# Mutating a minibinder against a ketoreductase domain

A tryptophan near the start of the target chain offered a broad aromatic surface, and two isoleucines from the starting binder's helix rested against it. The target was a ketoreductase (KR) domain-containing protein from sordariomyceta, and the binder was a minibinder of 63 residues.

Target sequence: MASRVWHITGANKGLGLELALKALKEGDRVIAAVRSPDKAPSALKNDNAKILKFDLSWSQDGINEYAKKAFDAFGTVDVLVNNAGYAYMGAIEESEDAAVKEQFDANVFAMLRVIRAFLPQMRDQGHGLIMNLSSVGGFSSFATNGIYCATKFAVEGITQALASEYEAIWKSTDFKE

Starting binder: MTEQDKEEIIAIATDLVADQAAKSDDPDDEFEVVGVLFDIEDGSVLLFRIDAQNGETVFRRLN

The predicted pose of the binder on its target:
């Protein structure tokens, strides 16, 4: 039985690492996208894991080239997990434009660049699941994390748009065997 | 991807939330994982929320 291949951003710590380790424990394979491969936890040094250098700040062209390496690692990407990012903490009225822009670049724009890089080949293979995660969801959502929450609403909106495009543009038996 | 594959992937995320709750120094910590799943094969979009306190997963179809 073929195992699933997970591509996980931010896989060096936190939810990304824990998800990677759980997927490996279930017999799946993991492409661990991390900023510093030489500092990756030893638990990711596994025959079923491939550790690849990935940086959220890369251009679209850079992430396109990276995606080719990711698909070459195990021949497929079945689950694309967008976990990398961070949570800006601060009151809305105290936020600075530069910090807000960095928050959106990390959580929204970089994720969009990743989706644009991976989606064409995932669509060509005829299957895949895109999982966009939030690691600090409900318990910090009331005050001081409004900018972070705004990025998650943006991600939801982008994902709904992808679904609408599937209905309008991608309705074809070519995407199903 | 089969429905069983999706169920197994979701179960992995559910176990993750339960493990994070168990690692908390404060047993009353509320921890929640929120995400959006887009299935390329059938175009479905699911919002999910996993409540660490009781391990309950809530799904809402968006399309």
């Amino acid at each position: 039985m073929a195992s699933r291949v997970w591509h996980i951003t931010g896989a060096n710590k936190g939810l990304g690492l824990e998800l990677a380790l759980k997927a490996l424990k279930e017999g799946d394979r993991v492409i661990a996208a991390v900023r510093s491969p030489d500092k990756a936890p030893s638990a990711l040094k596994n025959d079923n894991a491939k550790i690849l250098k990935f940086d959220l700040s890369w251009s679209q062209d850079g992430i396109n080239e990276y995606a080719k390496k990711a698909f070459d690692a195990f021949g497929t990407v079945d689950v694309l997990v967008n976990n990398a990012g961070y949570a800006y903490m601060g009151a809305i009225e105290e936020s600075e434009d530069a910090a807000v822009k960095e928050q959106f670049d990390a959580n929204v724009f970089a994720m969009l660049r990743v989706i644009r890089a991976f989606l064409p080949q995932m669509r060509d293979q005829g299957h895949g699941l895109i999982m966009n995660l939030s690691s600090v969801g409900g318990f910090s959502s009331f005050a001081t994390n409004g900018i972070y929450c705004a990025t998650k609403f943006a991600v939801e909106g982008i994902t709904q748009a992808l679904a609408s495009e599937y209905e309008a543009i991608w309705k074809s038996t070519d995407f199903k065997e | 991807m089969t429905e069983q594959d999706k169920e197994e992937i979701i179960a992995i995320a559910t176990d993750l939330v339960a493990d994070q709750a168990a690692k908390s120094d404060d047993p009353d910590d509320e921890f929640e994982v929120v995400g959006v799943l887009f299935d390329i094969e059938d175009g479905s979009v699911l919002l999910f929320r996993i409540d660490a306190q009781n391990g309950e997963t809530v799904f809402r179809r968006l399309n």

Every structure and every statement about binding here came from computational prediction, not measurement.

In the starting model, the binder's helix lay against target residues including Trp6, Leu15 and Lys22. Its first strand paired with the target strand around Ile130 to Ser134, and its second strand met the helix bearing target Glu156 and Ala163. Each trial mutated the parent sequence, meaning the best binder found up to that point.

## Trial 1: Positions 15 and 30

Aspartate 15 to arginine changed a helix residue resting on target Lys22, while glutamate 30 to aspartate shortened a loop residue that grazed target Phe139. Predicted affinity was essentially unchanged, and the parent sequence stayed. Arg15 only brushed Lys22, and Asp30 skimmed the target loop from Val136 to Phe139. Such light contacts probably left little to gain or lose.

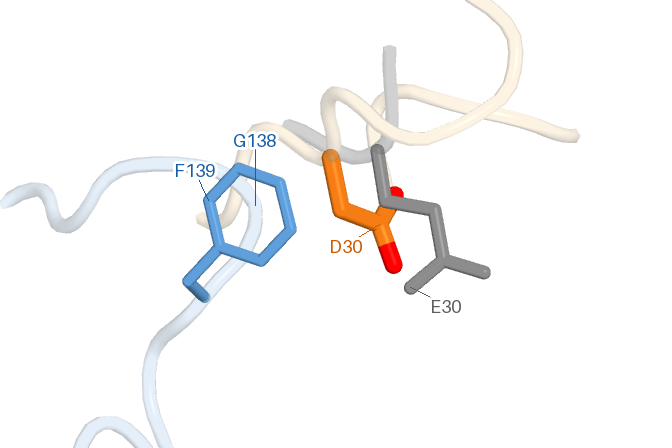
Glutamate 30 to aspartate near target Gly138 and Phe139, with the old side chain gray, the new one orange and target residues blue. Throughout, dashed lines are the polar contacts of just the one model drawn; the text counts only contacts that most of the models share.

## Trial 2: Positions 15 and 23

Aspartate 15 to serine and lysine 23 to serine replaced helix residues that had, respectively, touched target Lys22 and formed a salt bridge with target Glu18. The pair was expected neither to help nor to hurt, and was dropped. Ser15 hardly reached Lys22, and Ser23 made no lasting contact. The lost bridge may have been worth little, as is common where water competes for the charges.

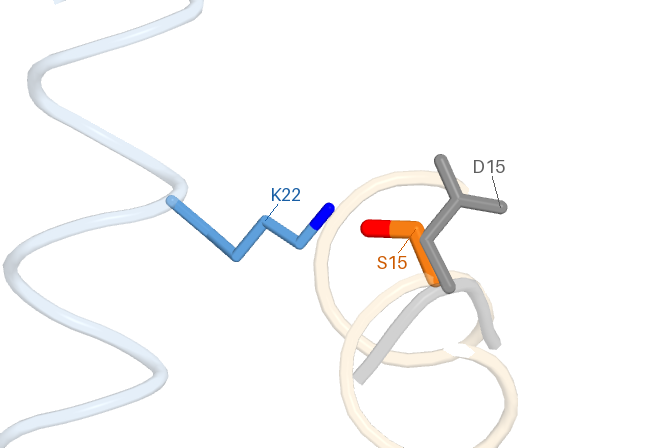
Aspartate 15 to serine beside target Lys22.

## Trial 3: Positions 23, 47, 48 and 62

Lysine 23 to glutamate accompanied leucine 47 to phenylalanine and phenylalanine 48 to leucine in the second strand, and leucine 62 to valine in the tail. On the target, the old residues had touched Glu18, Glu156, the Met131 and Leu133 pair, and Gln160, respectively.

Predicted binding stayed level, so the parent sequence remained. Phe47 leaned on target Gln160, while the other mutated residues lost steady contact. New packing of binder Val34 against target Ser134 and Ser135 may have compensated.

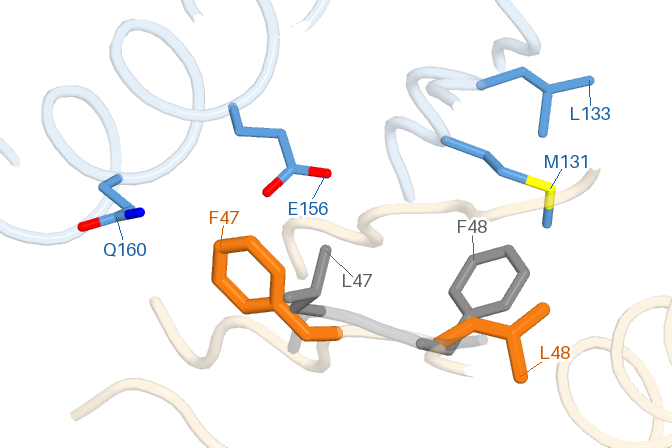
Leucine 47 to phenylalanine and phenylalanine 48 to leucine, with target Met131, Leu133, Glu156 and Gln160.

## Trial 4: Positions 1 and 23

Methionine 1 to phenylalanine altered the binder's tip, which touched target Asp78, and lysine 23 to glutamine uncharged the partner of target Glu18. Predicted affinity did not shift, and neither mutation was kept. The Phe1 ring spread over target Arg4, Asp78, Gly128 and Leu129, but binder Asp5 lost its salt bridge to Arg4 and Gln23 held no contact. Gains and losses may have cancelled.

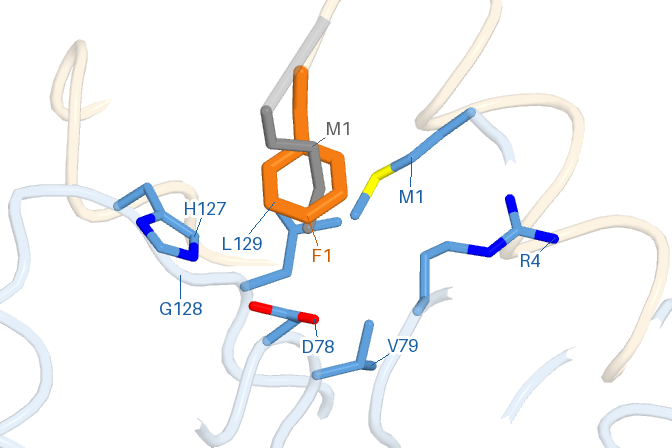
Methionine 1 to phenylalanine near target Arg4, Asp78, Gly128 and Leu129.

## Trial 5: Positions 8 and 30

Glutamate 8 to methionine replaced a helix residue bridged to target Arg4, and glutamate 30 to aspartate again shortened the residue near target Phe139. The complex was predicted to be about as stable as before, leaving the parent sequence in place. Met8 lay along Arg4, and Asp30 grazed target Val136 and Ser140. Arginine's long side chain can accept nonpolar packing, which perhaps substituted for the charge pair.

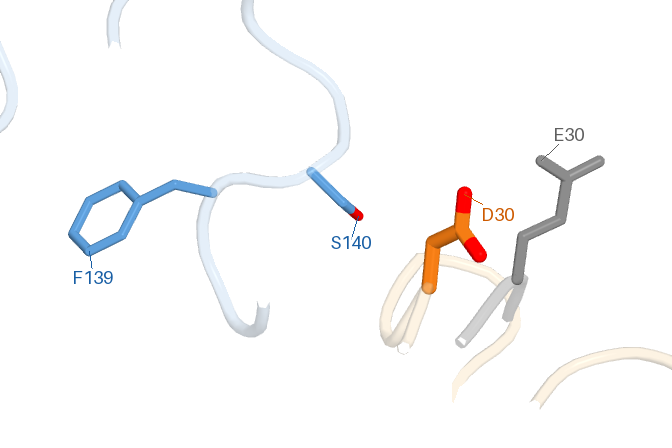
Glutamate 30 to aspartate near target Phe139 and Ser140.

## Trial 6: Positions 31 and 37

In the first strand, phenylalanine 31 to tyrosine modified a ring that brushed target Ser135, and leucine 37 to methionine changed a residue seated on target Leu129 and Met131. No change in binding was predicted, and both were set aside. Tyr31 reached target Val136, Met37 kept leucine's partners, and binder Glu32 gained a salt bridge to target Lys152. These conservative swaps apparently preserved the fit without improving it.

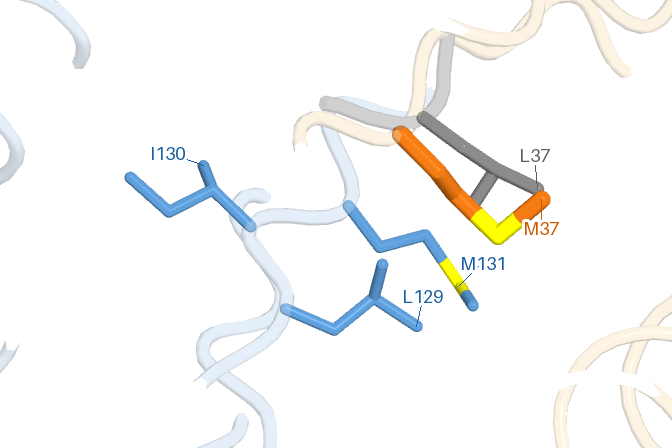
Leucine 37 to methionine beside target Leu129, Ile130 and Met131.

## Trial 7: Positions 12 and 33

Isoleucine 12 to methionine changed a helix residue nestled among target Trp6, Lys22 and Glu26. Valine 33 to alanine trimmed a strand residue touching target Leu15. Predicted affinity held steady, as did the parent sequence. Met12 kept Trp6 and Lys22 and reached target Leu19 and Ala23, but Ala33 left Leu15, and binder Asp19 lost its bridge to Lys22. Flexible methionine seemed to fit, though any benefit may have been offset.

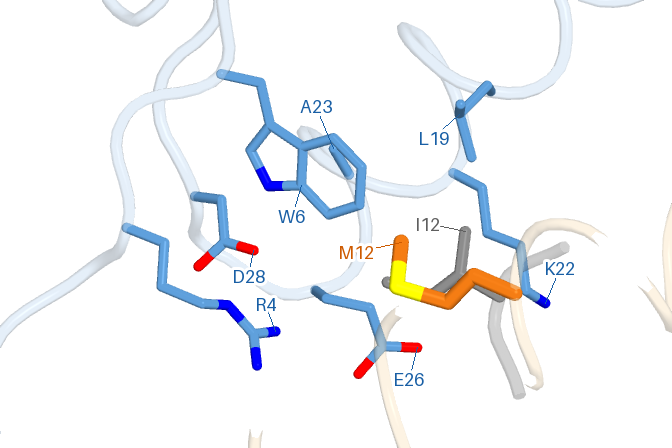
Isoleucine 12 to methionine among target Trp6, Leu19, Lys22, Ala23 and Glu26.

## Trial 8: Positions 8, 16, 31 and 47

Glutamate 8 to lysine reversed the charge facing target Arg4, and leucine 16 to glutamate put an acid where leucine had met target Leu15, Glu18, Leu19 and Lys22. Phenylalanine 31 to lysine and leucine 47 to phenylalanine replaced residues near target Ser135 and Glu156, respectively.

Predicted binding was neither stronger nor weaker, and nothing was carried forward. Lys8 sat near Arg4 and Glu16 near Glu18, both like-charge pairings, while Lys31 and Phe47 made no lasting contact. A new salt bridge from Glu16 to Lys22 may have eased the cost, but the contacts did not fully explain the tolerance.

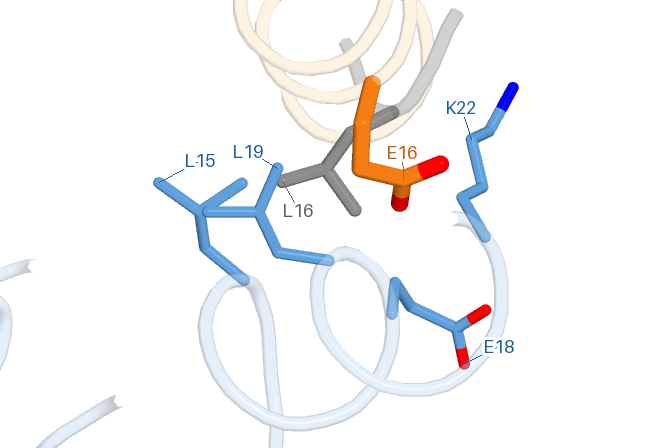
Leucine 16 to glutamate among target Leu15, Glu18, Leu19 and Lys22.

## Trial 9: Positions 8 and 39

Glutamate 8 to serine shortened the partner of target Arg4, and aspartate 39 to asparagine neutralized a strand residue skimming target Gly128 and Leu129. The expected effect was negligible, so the parent sequence stood. Ser8 hydrogen-bonded to Arg4, and Asn39 remained marginal. Neither position appeared to need its charge.

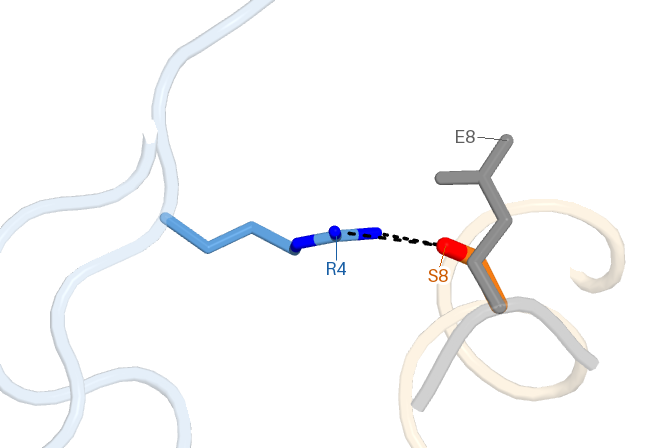
Glutamate 8 to serine beside target Arg4.

## Trial 10: Positions 8, 9, 31 and 40

Glutamate 8 to tyrosine and phenylalanine 31 to aspartate changed the neighbors of target Arg4 and Ser135. Isoleucine 9 to glutamate replaced a helix residue lodged against target Arg4, Trp6, Val79 and Leu129. Isoleucine 40 to proline altered a loop residue that sat among target Leu119, Met122, His127 and Ile130 and bonded to the Gly128 backbone.

Together they were predicted to destabilize the complex severely, and were discarded. No reliable bound arrangement emerged, so new contacts could not be read. Because positions 8 and 31 had tolerated other residues, the likelier causes were Glu9, a charge in a largely nonpolar patch, and Pro40, which lacked the backbone NH used in strand pairing. Neither was tested alone.

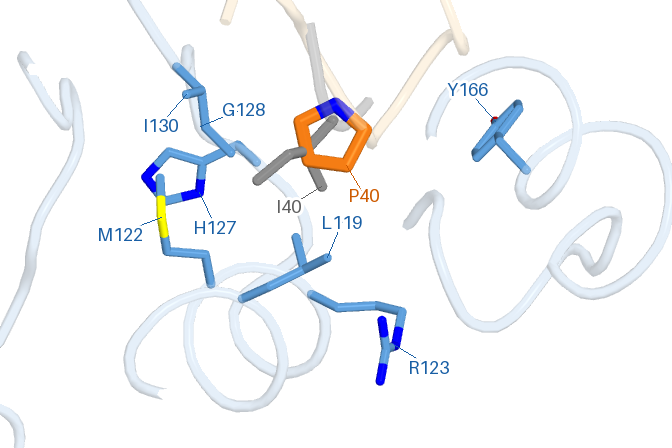
Isoleucine 40 to proline, laid onto the earlier design's pose, near target Leu119, Met122, His127, Gly128 and Ile130.

## Trial 11: Positions 19 and 34

Aspartate 19 to glutamate lengthened a helix residue bridged to target Lys22. Valine 34 to isoleucine enlarged a first-strand residue whose backbone paired with target Ser134. Predicted affinity increased greatly, and this variant became the parent sequence.

Glu19 kept the bridge, but the binder shifted. Ile34 took over binder Val36's role, pairing with target Asn132 and packing against target Glu156 and Thr159, while binder Glu32 now paired with Ser134. The strand had evidently slid by two residues, a step that keeps side chains facing the same way. This new alignment plausibly explained the gain better than an added methyl group did, though neither mutation was isolated.

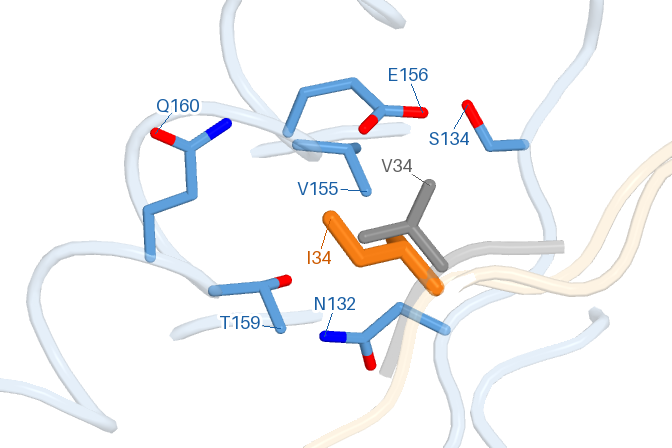
Valine 34 to isoleucine, with the old binder laid onto the new pose, near target Asn132, Ser134, Glu156 and Thr159.

## Trial 12: Positions 47 and 48

Leucine 47 to aspartate replaced a second-strand residue now resting on target Thr159, Gln160 and Ala163. Phenylalanine 48 to methionine replaced the ring touching target Leu129. The pair was predicted to diminish binding and was rejected.

Asp47 lay near the like-charged target Glu156, and Met48 only grazed target Met131. Binder Val36 paired with target Asn132 again and Glu32 let go of target Ser134, suggesting a slide back to the old alignment. Repulsion and lost nonpolar packing were plausible causes.

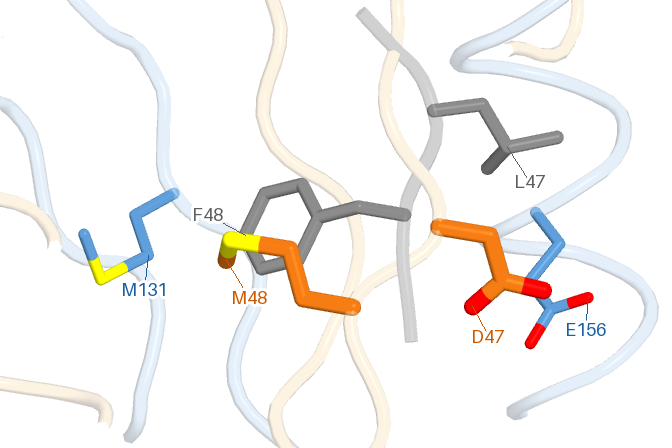
Leucine 47 to aspartate and phenylalanine 48 to methionine, with the old binder laid onto the new pose, near target Met131 and Glu156.

## Trial 13: Positions 19, 20, 30 and 41

In the helix, glutamate 19 to aspartate restored the original partner of target Lys22, and glutamine 20 to methionine replaced a residue touching target Leu15 and hydrogen-bonded to target Glu18. In the loops, glutamate 30 to isoleucine changed a residue skimming target Ser135 and Val136, and glutamate 41 to serine changed one without steady contact.

Predicted binding was stronger, and all four entered the parent sequence. Asp19 still bridged to Lys22, Met20 lay against Leu15, and Ser41 stayed free. Ile30 formed a backbone hydrogen bond with Val136. Isoleucine favors extended backbones and may have lengthened the strand pairing, but its share of the gain was unknown.

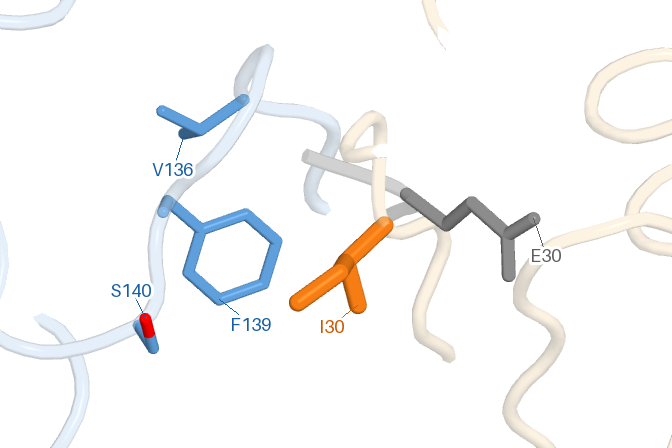
Glutamate 30 to isoleucine near target Val136, Phe139 and Ser140.

## Trial 14: Positions 43 and 51

In the second strand, glycine 43 to arginine added a side chain where the binder had only brushed target Trp170, and aspartate 51 to valine replaced an acid with no lasting target contact. These mutations were predicted to boost binding and formed the next parent sequence.

Arg43 lay against target Trp170 and Thr173 and made salt bridges with target Asp174 and Glu177. Val51 met target Phe139, as did binder Glu32. Either mutation could have contributed, since arginine suits an aromatic ring flanked by acids, and valine offers phenylalanine a nonpolar partner.

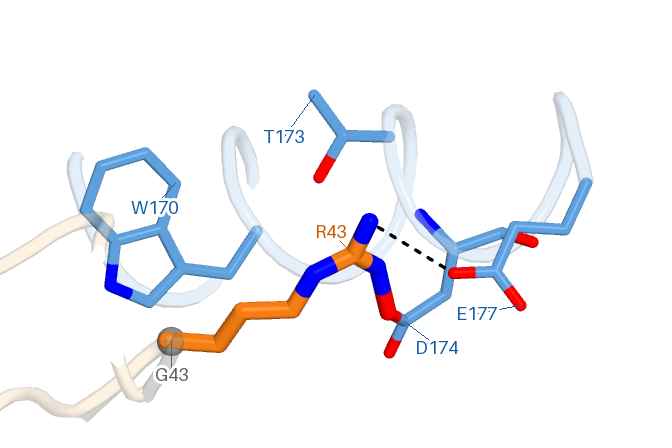
Glycine 43 to arginine among target Trp170, Thr173, Asp174 and Glu177.

## Trial 15: Positions 30, 34, 37 and 47

Isoleucine 30 to leucine and isoleucine 34 to glutamine changed residues paired with target Val136 and Asn132, respectively. Leucine 37 to glycine removed a side chain touching target Leu129, and leucine 47 to isoleucine reshaped the one on target Thr159, Gln160 and Ala163.

Predicted affinity was about the same, so the parent sequence was retained. Gln34 lost target Thr159, Gly37 hardly reached Leu129, and Ile47 lost Ala163. Yet Leu30 and Gln34 kept their backbone bonds, suggesting that strand pairing mattered more here than exact side chains.

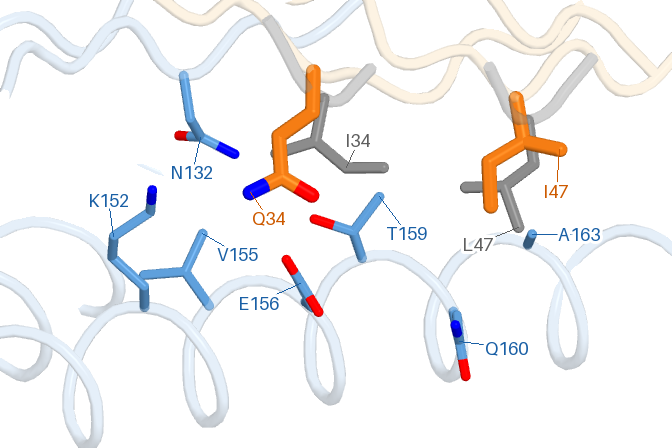
Isoleucine 34 to glutamine and leucine 47 to isoleucine near target Asn132, Glu156, Thr159, Gln160 and Ala163.

## Trial 16: Positions 16 and 23

Leucine 16 to aspartate changed a helix residue touching target Leu15, Glu18, Leu19, Lys22 and Leu133. Lysine 23 to glutamate changed one that by now only grazed Glu18. The pair was expected to make no real difference and was not adopted. Asp16 lost Leu15 and Leu133 but hydrogen-bonded to the Leu19 backbone, while Glu23 made no steady contact. As with glutamate earlier, nearby Lys22 may have made an acid tolerable at position 16.

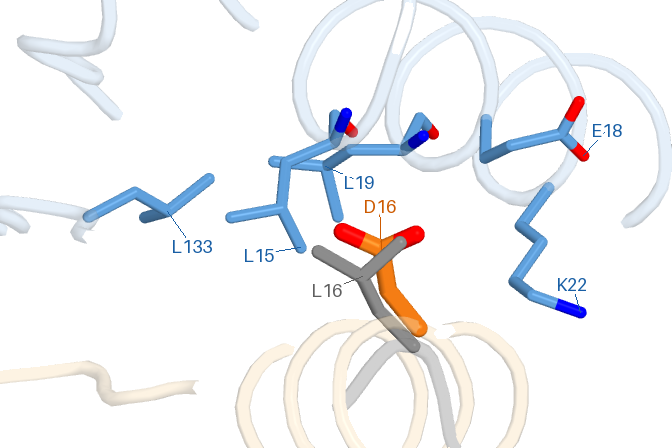
Leucine 16 to aspartate among target Leu15, Glu18, Leu19, Lys22 and Leu133.

## What the predictions favored

The best design came from trial 14 and differed from the start by Met20, Ile30, Ile34, Ser41, Arg43 and Val51. Its interface was modelled with confidence, and its predicted binding was far stronger than the starting binder's.

Final binder: MTEQDKEEIIAIATDLVADMAAKSDDPDDIFEVIGVLFDISDRSVLLFRIVAQNGETVFRRLN

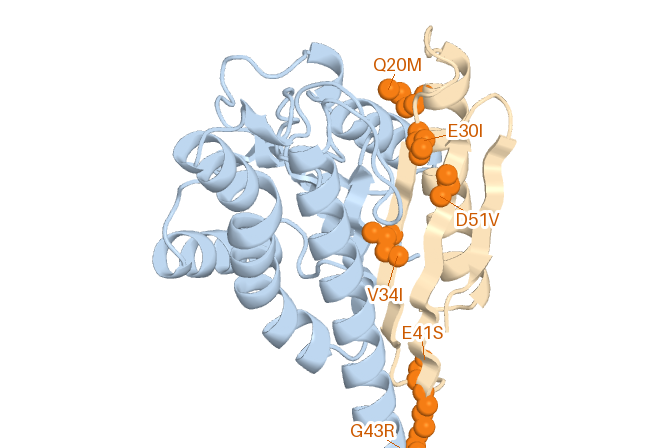
The whole final complex, with the target pale blue, the binder pale orange and side chains that differ from the start as orange spheres.

Above all, the predictions favored a binder strand paired along the target's backbone. Binder positions 30, 32, 34, 36, 38 and 40 bonded to target Val136, Ser134, Asn132, Ile130, Gly128 and Gly126, respectively. Mostly nonpolar side chains accompanied this pairing, with Val36 against target Leu162 and Ala163, and Phe38 among target Leu119, Met122 and Tyr166.

On the second strand, the models favored arginine at 43 for target Trp170 and its neighboring acids, an aliphatic residue at 47 against target Thr159 and Gln160, and valine at 51 against target Phe139. On the helix, nonpolar residues at 9 and 12 covered target Trp6, and an acid at 19 met target Lys22. Binder positions 8, 15, 16 and 23 tolerated varied chemistry.

The changes to avoid, each seen only alongside other mutations, were an acid at binder position 9, proline at 40, and an acid at 47 near target Glu156.